# Nanobody mutations against a Staphylococcus hyicus sensor histidine kinase

Target, a sensor histidine kinase from *Staphylococcus hyicus* (possibly a single domain): MNALDYELELESYVINDFVQEQFMSYFNQFHEKGMVVTFHMPTSYRAFIHHESMIRVLDNVTQNSLRYGNNIVNVSIQELQDDLIVCIQNDTMLDLRTEQLSHLFERSYTLDESRTQQQTGVGLYIVKTLMLRQQGDASIQFNQPMFEMRLTLKRDTACVT

Starting nanobody, numbered sequentially along the chain: QVQLQESGGGLVQAGGSLRLSCAASGGTSSLQTMAWFRQAPGKAREFAAGIGLSDGSTDYEDSVKGRFTISRDNAKNTMYLQMNSLKPEDTAVYYCAATGFAITGRMDSGRLYYYWGKGTQVTVSS

Here is the predicted structure of the unmutated complex.
């Protein structure tokens, strides 16, 4: 059985808390690199996620921000009808061409021209795969110098107490 | 190792005023946001007020808005909470908190604050 043949069971979580806790675990690494993480989350949202898969997704996205980011990371959540979009944006010194953007989620693609132990090209493929299995999506926007990962999740619109 | 030291707590009658101070020391150049949280006896810790250290932006819990004013000394790593029109329900231990995360909008998520003071008692008698 391959993971792609199996839909994940989703549960409702306060996604704000989930995202904040994941970035908190990386605080010292961002600090040591001189990067400032900014949160803009004035509204609390619930989303349907698979807990373990979302940890892996955020772990990979956060590590990419650490690796390729320069000075800042902006973290926010946007609502779009029945969806939520978790936006994780960092500046980068990389000069990303439009054709490279279309390949970033491919299994073996890497932004570095040389391969090292930490540059397998698997991380963003895993992000896309796990987001799709959660009935969501992952996409990238690049407006130089800002790289933005957009994670689309199903919103739980039940009343939050 | 950032260290936070509160001062200015005490006993005051309802309607009175107090000014709390929080002096930050250690690796303070990394700090981006500071806040006051408070914990009344038998209750969960709650946000009172926060301030962004770079832009001076502020956030207040509704129950203190208009009565409390958070500020900072431009020349020092010191944050203040001016508390006016105090009520018995303001009785709590007040904690200074700080983080290297910048926060825009609401600053009330305690999980984002890495550094915490030991607290200073504020008691408002009727």
């Amino acid at each position: 059985m391959n993971a792609l043949d199996y839909e994940l069971e989703l549960e409702s979580y306060v996604i704000n808390d989930f995202v904040q806790e994941q970035f908190m675990s990386y605080f010292n690494q961002f600090h040591e690199k001189g990067m400032v993480v900014t949160f803009h989350m004035p509204t609390s949202y619930r989303a349907f996620i698979h807990h373990e898969s979302m940890i892996r997704v955020l772990d990979n996205v956060t590590q990419n921000s650490l690796r390729y980011g320069n000075n800042i990371v902006n973290v926010s959540i946007q609502e779009l009808q029945d969806d939520l979009i978790v936006c994780i944006q960092n500046d980068t010194m990389l000069d990303l061409r439009t054709e490279q953007l279309s390949h970033l989620f491919e299994r073996s693609y890497t932004l570095d021209e040389s391969r090292t132990q930490q540059q397998t090209g698997v991380g963003l493929y895993i992000v896309k795969t796990l987001m799709l299995r959660q009935q969501g999506d992952a996409s990238i926007q690049f407006n130089q110098p800002m790289f933005e990962m957009r994670l689309t999740l199903k919103r739980d619109t039940a009343c939050v107490t | 190792q950032v260290q936070l030291q509160e001062s200015g707590g005490g006993l005051v009658q309802a309607g009175g005023s107090l000014r709390l101070s929080c002096a930050a020391s250690g690796g303070t150049s990394s700090l981006q946001t500071m806040a006051w949280f408070r914990q009344a006896p038998g209750k969960a810790r709650e946000f009172a007020a926060g301030i962004g250290l770079s832009d001076g932006s502020t956030d207040y819990e509704d129950s203190v808005k208009g009565r409390f004013t958070i500020s900072r000394d431009n020349a020092k790593n010191t944050m203040y909470l001016q508390m006016n029109s105090l009520k018995p329900e303001d009785t709590a231990v007040y904690y200074c908190a700080a983080t290297g995360f910048a926060i825009t909008g609401r600053m009330d998520s305690g999980r984002l604050y890495y550094y915490w003071g030991k607290g200073t008692q504020v008691t408002v008698s009727s």

All complexes were modeled, so the structures and binding outcomes are predictions rather than measurements.

## Phe101→Leu + Leu112→Ile

This CDR3 mutant ranked far lower than its parent, the starting nanobody. Phe101 had rested against a hydrophobic target patch of Phe23, Met24, Phe27, Val37 and Phe39, and Leu112 against target Gln20 and Phe39. The mutant could not be placed reliably, suggesting that this surface needed more than hydrophobicity alone.

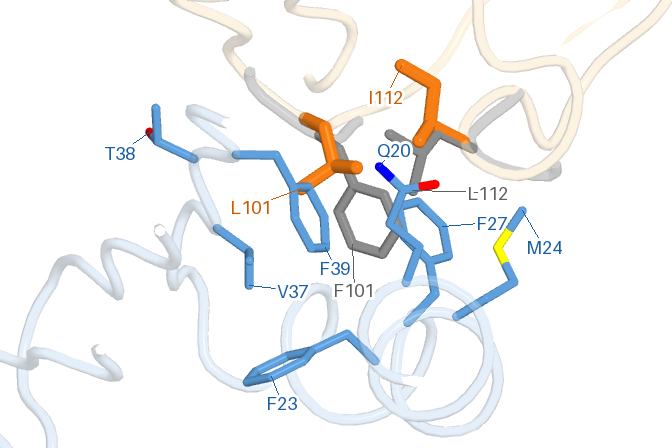
Phe101→Leu + Leu112→Ile on the parent's pose near target Gln20, Phe27 and Phe39, with old side chains gray, new ones orange and target residues blue. These views use one predicted model apiece and draw its polar contacts as dashes; the discussion ignores those that don't recur across predictions.

## Thr104→Leu + Leu112→Tyr

The calculation disfavored this pair. Leu104 kept the backbone hydrogen bond to target Phe39 and touched Thr38 and His40, but lost threonine's other hydrogen bonds to Phe39 and His40. Tyr112 retained leucine's partners. Lost bonds or added bulk may have been responsible.

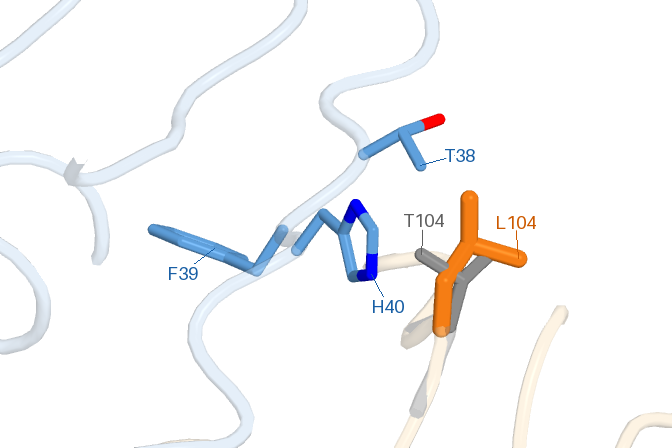
Thr104→Leu beside target Thr38, Phe39 and His40.

## Leu31→Ile + Gln32→Arg + Gly52→Val + Ala102→Arg

Predicted binding was essentially unchanged, and the parent was retained. Binder positions 31 (CDR1) and 52 (CDR2) made no steady target contact, while Arg32 touched target Val36 as glutamine had. Arg102 preserved the contact with target Thr38 and the backbone hydrogen bonds to Val37 and Phe39, which require no particular side chain.

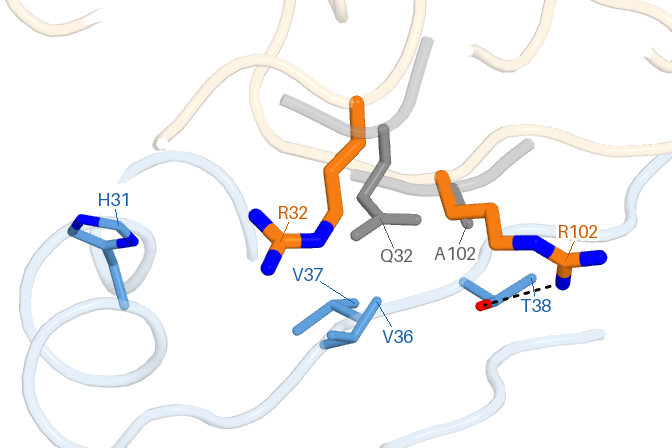
Ala102→Arg and Gln32→Arg near target Val36, Val37 and Thr38.

## Ile103→Leu + Thr104→Val

These mutations were predicted to improve binding, and the mutant became the parent. Leu103 settled against target Phe39, which isoleucine had only grazed. Val104, similar in shape to threonine, kept the backbone bond to Phe39 and replaced the other hydrogen bonds with nonpolar contact at target His40. Binder Arg106 gained a hydrogen bond to target Ser44. Threonine's hydroxyl thus appeared dispensable, although neither mutation could be credited individually.

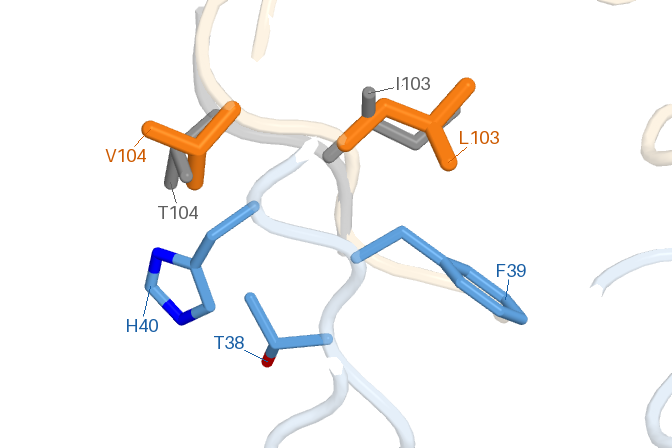
Thr104→Val and Ile103→Leu against target Thr38, Phe39 and His40.

## Gln32→Arg + Gly52→Leu + Ser109→Pro + Tyr114→Phe

The mutant ranked higher, and all four mutations were carried forward. Arg32 still met target Val36, and Leu52 made no steady contact. Pro109 gave up serine's hydrogen bond to target Gln20, while Phe114 kept target Phe27 but lost Met24. Binder Leu112 picked up Met24, and Arg111 lost some contact with target Glu21. These shifts did not explain the gain, though proline may have stiffened CDR3.

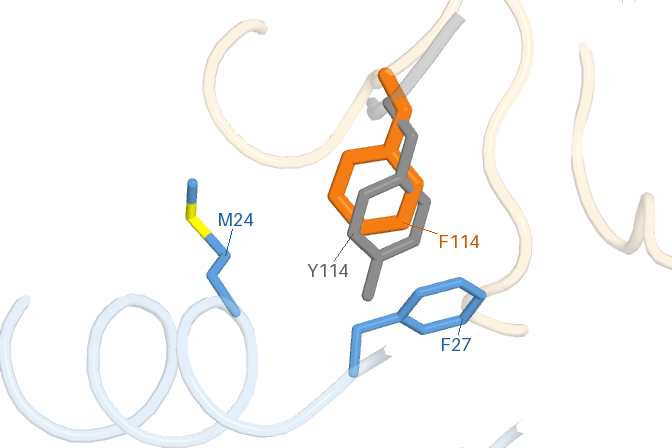
Tyr114→Phe near target Met24 and Phe27.

## Gly100→Asp + Ala102→Val

The calculation favored this mutant, which replaced the parent. Where glycine had scarcely reached target Phe27, Asp100 lay against it and hydrogen-bonded to target His31, as binder Ser30 now also did. Val102 kept alanine's contacts, and its branched side chain may have suited pairing with the target strand. Binder Pro109 and Arg111 gained contact with target Gln20, while Arg32 and Leu112 drew back from target Val36 and Met24, respectively.

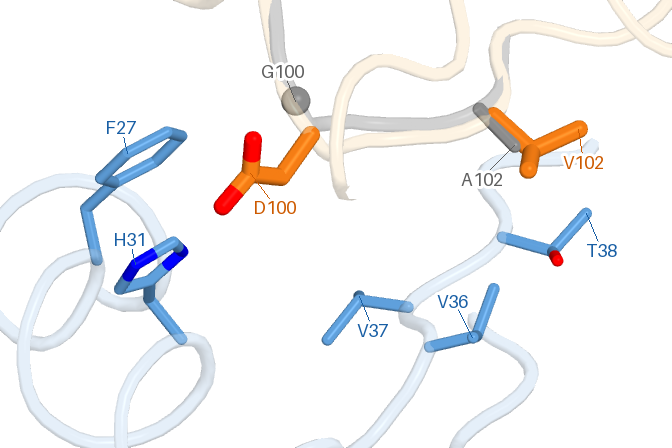
Ala102→Val and Gly100→Asp near target Phe27, His31, Val37 and Thr38.

## Asp100→Gly + Phe114→Met

This mutant ranked about level with the parent and was not kept. Both hydrogen bonds to target His31 disappeared, as did binder Tyr115's contact with target Phe27. Met114 covered target Met24 and Phe27, as Phe114 did in this parent. Either the His31 bonds contributed little or methionine offset their loss.

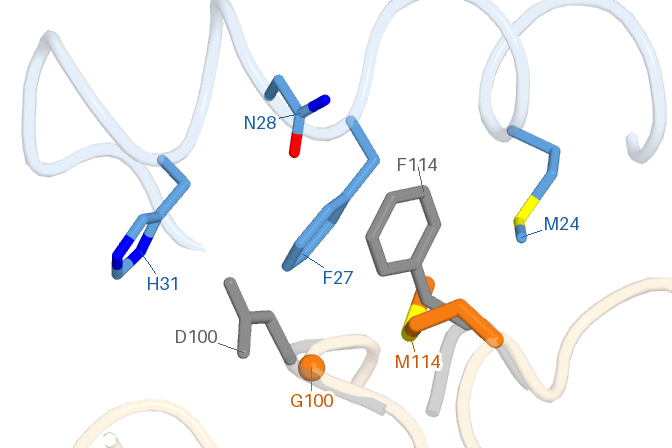
Phe114→Met and Asp100→Gly near target Met24, Phe27 and His31.

## Arg32→Phe + Val104→Gln + Leu112→Ile + Tyr113→Thr

The combination was predicted to impair binding severely, and its position on the target was uncertain. Arg32 and Tyr113 had only brushed target Val36 and Met24, respectively. Val104 and Leu112 had both engaged target Phe39, making their replacement the likelier cause.

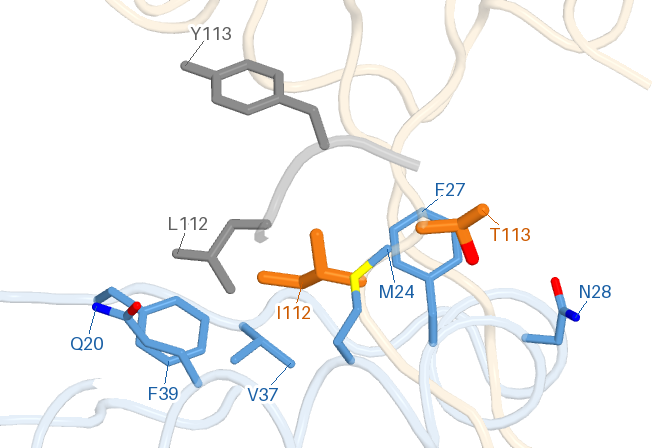
Leu112→Ile and Tyr113→Thr on the parent's pose near target Gln20, Met24 and Phe39.

## Asp100→Glu + Val102→Tyr

These larger side chains lowered the ranking. Glu100 still touched target Phe27 and bonded to His31, but binder Ser30 lost its bond to that histidine. Tyr102 kept the backbone pairing and additionally reached target Val36. The extra contact evidently did not compensate, though the cause of the decline was unclear.

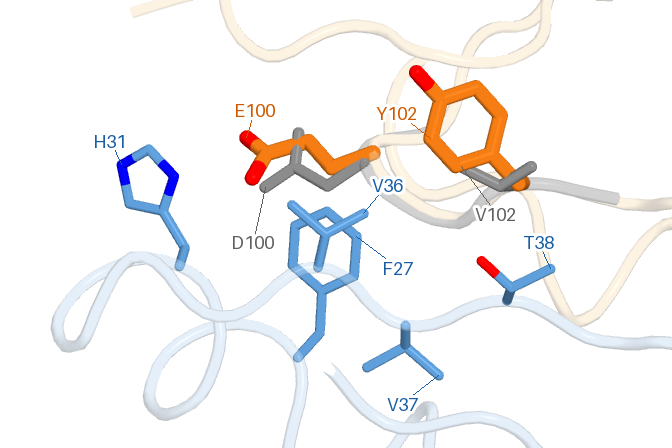
Val102→Tyr and Asp100→Glu near target Phe27, His31, Val36 and Thr38.

## Arg106→His + Phe114→Tyr

The calculation was indifferent to this pair, so the parent stood. His106 stayed against target Pro42 but lost the hydrogen bond to Ser44. Tyr114 kept target Met24 and Phe27 and added a bond to Asn28. The changes may have canceled, or both may have been minor.

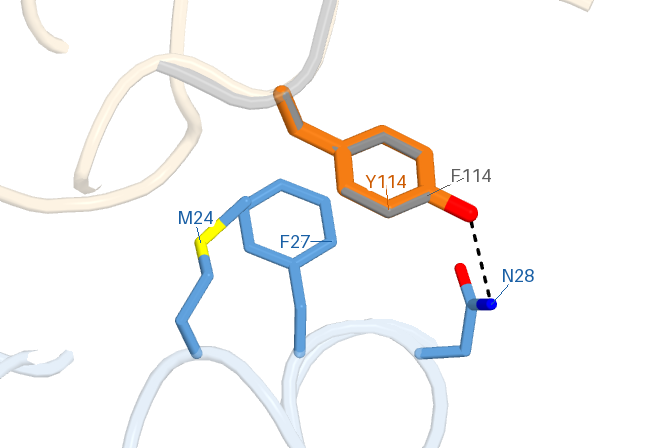
Phe114→Tyr near target Met24, Phe27 and Asn28.

## Phe101→Glu + Tyr115→Arg

The calculation strongly disfavored this mutant. The nanobody adopted a different pose, with Glu101 out of the hydrophobic patch and only skimming target Thr38, Phe39 and His40. Arg115 lost tyrosine's contact with target Phe27. Charged side chains probably could not be accommodated where aromatic rings had covered nonpolar surface.

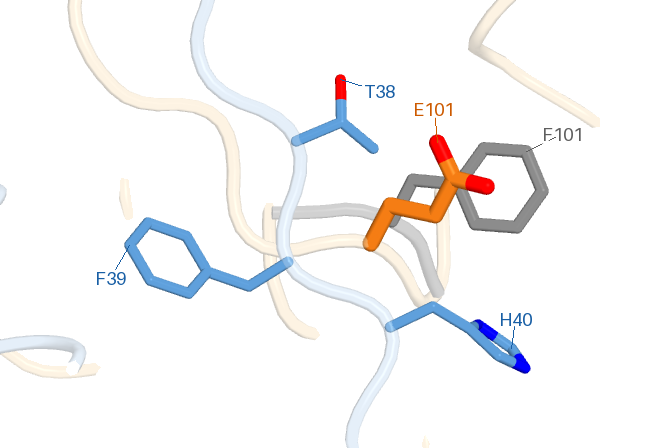
Phe101→Glu near target Thr38, Phe39 and His40, with the parent laid onto the new pose.

## Asp100→Glu + Phe101→Tyr + Leu112→Ile + Tyr113→Asp

The mutant fell far below the parent in rank, with no dependable model of the complex. Tyr101 kept an aromatic ring but would have brought a hydroxyl to the hydrophobic patch. Its effect could not be separated from the others, particularly Ile112, which had appeared in earlier steep declines.

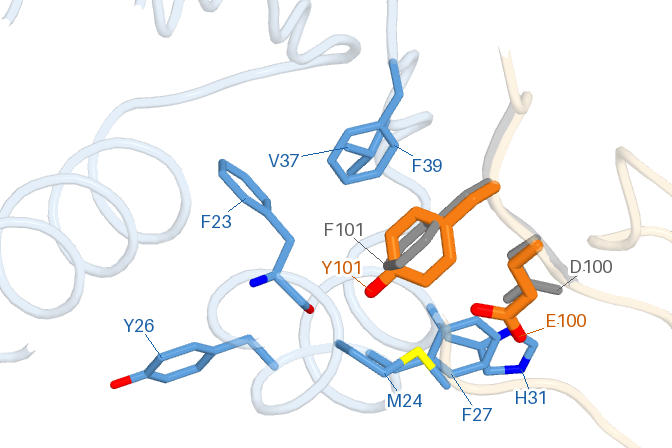
Phe101→Tyr and Asp100→Glu on the parent's pose near target Phe23, Phe27, His31 and Phe39.

## Thr99→Asp + Phe101→Met + Arg111→Lys + Tyr113→Lys

A large loss of binding was predicted, and the pose was unresolved. Arg111 had formed salt bridges with target Asp17 and Glu21 and a hydrogen bond with Gln20, a network that lysine might not span. Met101 removed the ring from the hydrophobic patch, while positions 99 and 113 placed charges near target Phe27 and Met24. Any of these could have contributed.

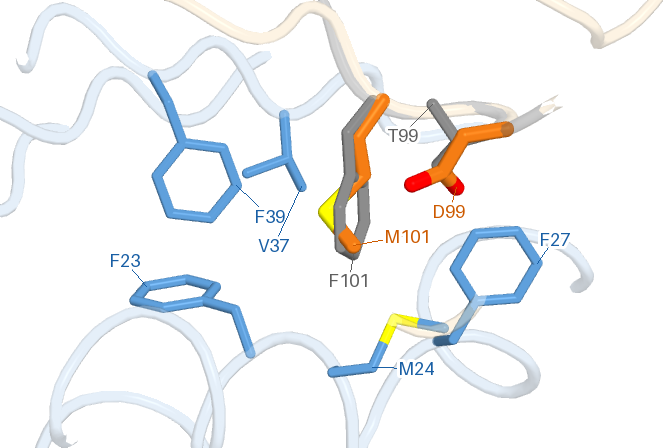
Phe101→Met and Thr99→Asp on the parent's pose near target Phe23, Met24, Phe27 and Phe39.

## Phe101→Leu + Pro109→Thr

This pair ranked much lower. Leu101 remained in the patch but no longer reached target Phe23, and Thr109 hardly met target Gln20. Binder Arg106 left target Pro42 and Ser44 for a salt bridge with Asp17, and binder Ser30 lost its bond to target His31. Added contacts from binder Arg32 to target Val36 and Val104 to target Met41 did not compensate. Leucine probably underfilled the patch, although losing proline may also have mattered.

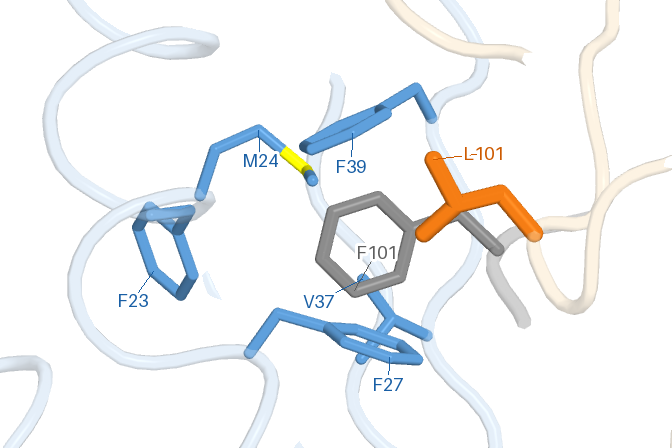
Phe101→Leu among target Phe23, Met24, Phe27, Val37 and Phe39.

## Asp100→Gln + Val104→Ala

These mutations were predicted to impair binding. Gln100 still touched target Phe27, but neither it nor binder Ser30 bonded to target His31. Ala104 retained valine's partners and added a backbone bond to target Met41. Because an earlier mutant had lost the His31 bonds without penalty, reduced bulk at position 104 was a plausible contributor.

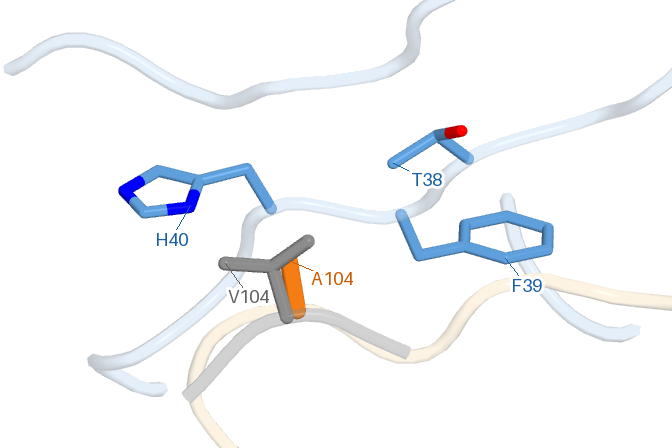
Val104→Ala beside target Thr38, Phe39 and His40.

## Phe101→His + Leu103→Phe + Arg106→Gly + Leu112→Glu

The mutant was heavily disfavored, and no binding mode could be assigned with confidence. Phe101, Leu103 and Leu112 had all contacted target Phe39, so the mutations probably made its surroundings too polar or crowded. Gly106 also removed the side chain that had reached target Pro42 and Ser44.

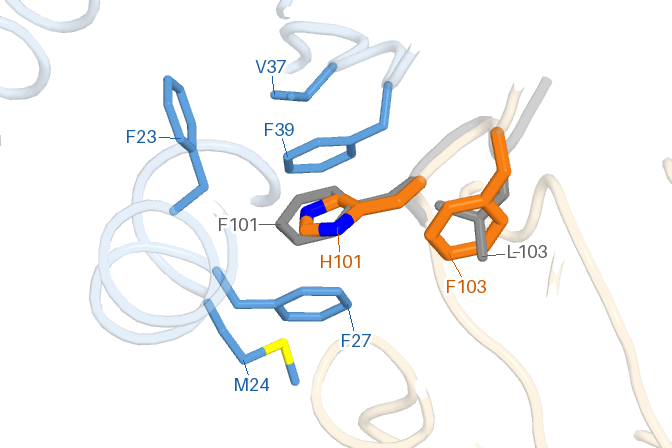
Phe101→His and Leu103→Phe on the parent's pose near target Phe23, Phe27 and Phe39.

## Final design and target preferences

The best design carried Gln32→Arg + Gly52→Leu + Gly100→Asp + Ala102→Val + Ile103→Leu + Thr104→Val + Ser109→Pro + Tyr114→Phe. It ranked far higher than the starting nanobody, with a confidently modeled interface.

Final sequence: QVQLQESGGGLVQAGGSLRLSCAASGGTSSLRTMAWFRQAPGKAREFAAGILLSDGSTDYEDSVKGRFTISRDNAKNTMYLQMNSLKPEDTAVYYCAATDFVLVGRMDPGRLYFYWGKGTQVTVSS

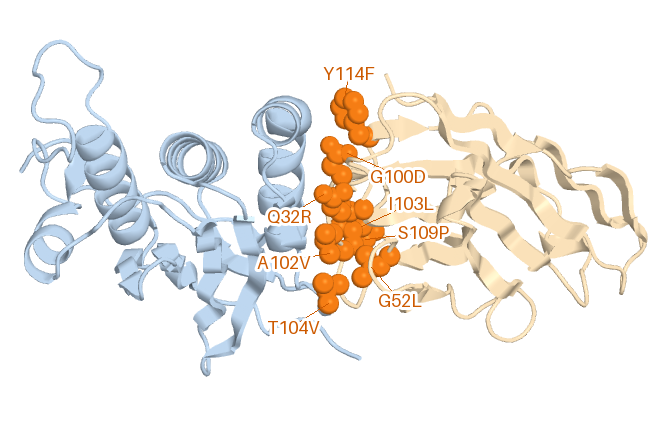
The final complex, with the target pale blue, the binder pale orange and side chains that differ from the start as orange spheres.

The predictions favored a CDR3 that placed Phe101 on the target's hydrophobic helix and strand surface, with Leu103 and Leu112 against target Phe39. Binder positions 102 and 104 paired with the target strand through their backbones, and the best design had compact, branched valines at both. Arg111 supplied positive charge opposite target Asp17 and Glu21, and Pro109 lay against target Gln20. Position 114 accepted Phe, Tyr or Met over target Met24 and Phe27, beside the aromatic Tyr115. Asp100 and Arg106 made polar contacts that appeared less essential.

The calculation most clearly disfavored mutants that replaced Phe101, whether with aliphatic, polar or other aromatic residues. Mutants that altered Leu112, or put Leu, Gln or Ala at position 104, also ranked lower. Although none of these mutations was tested alone, the predictions favored avoiding them and preserving the close nonpolar fit around target Phe27 and Phe39.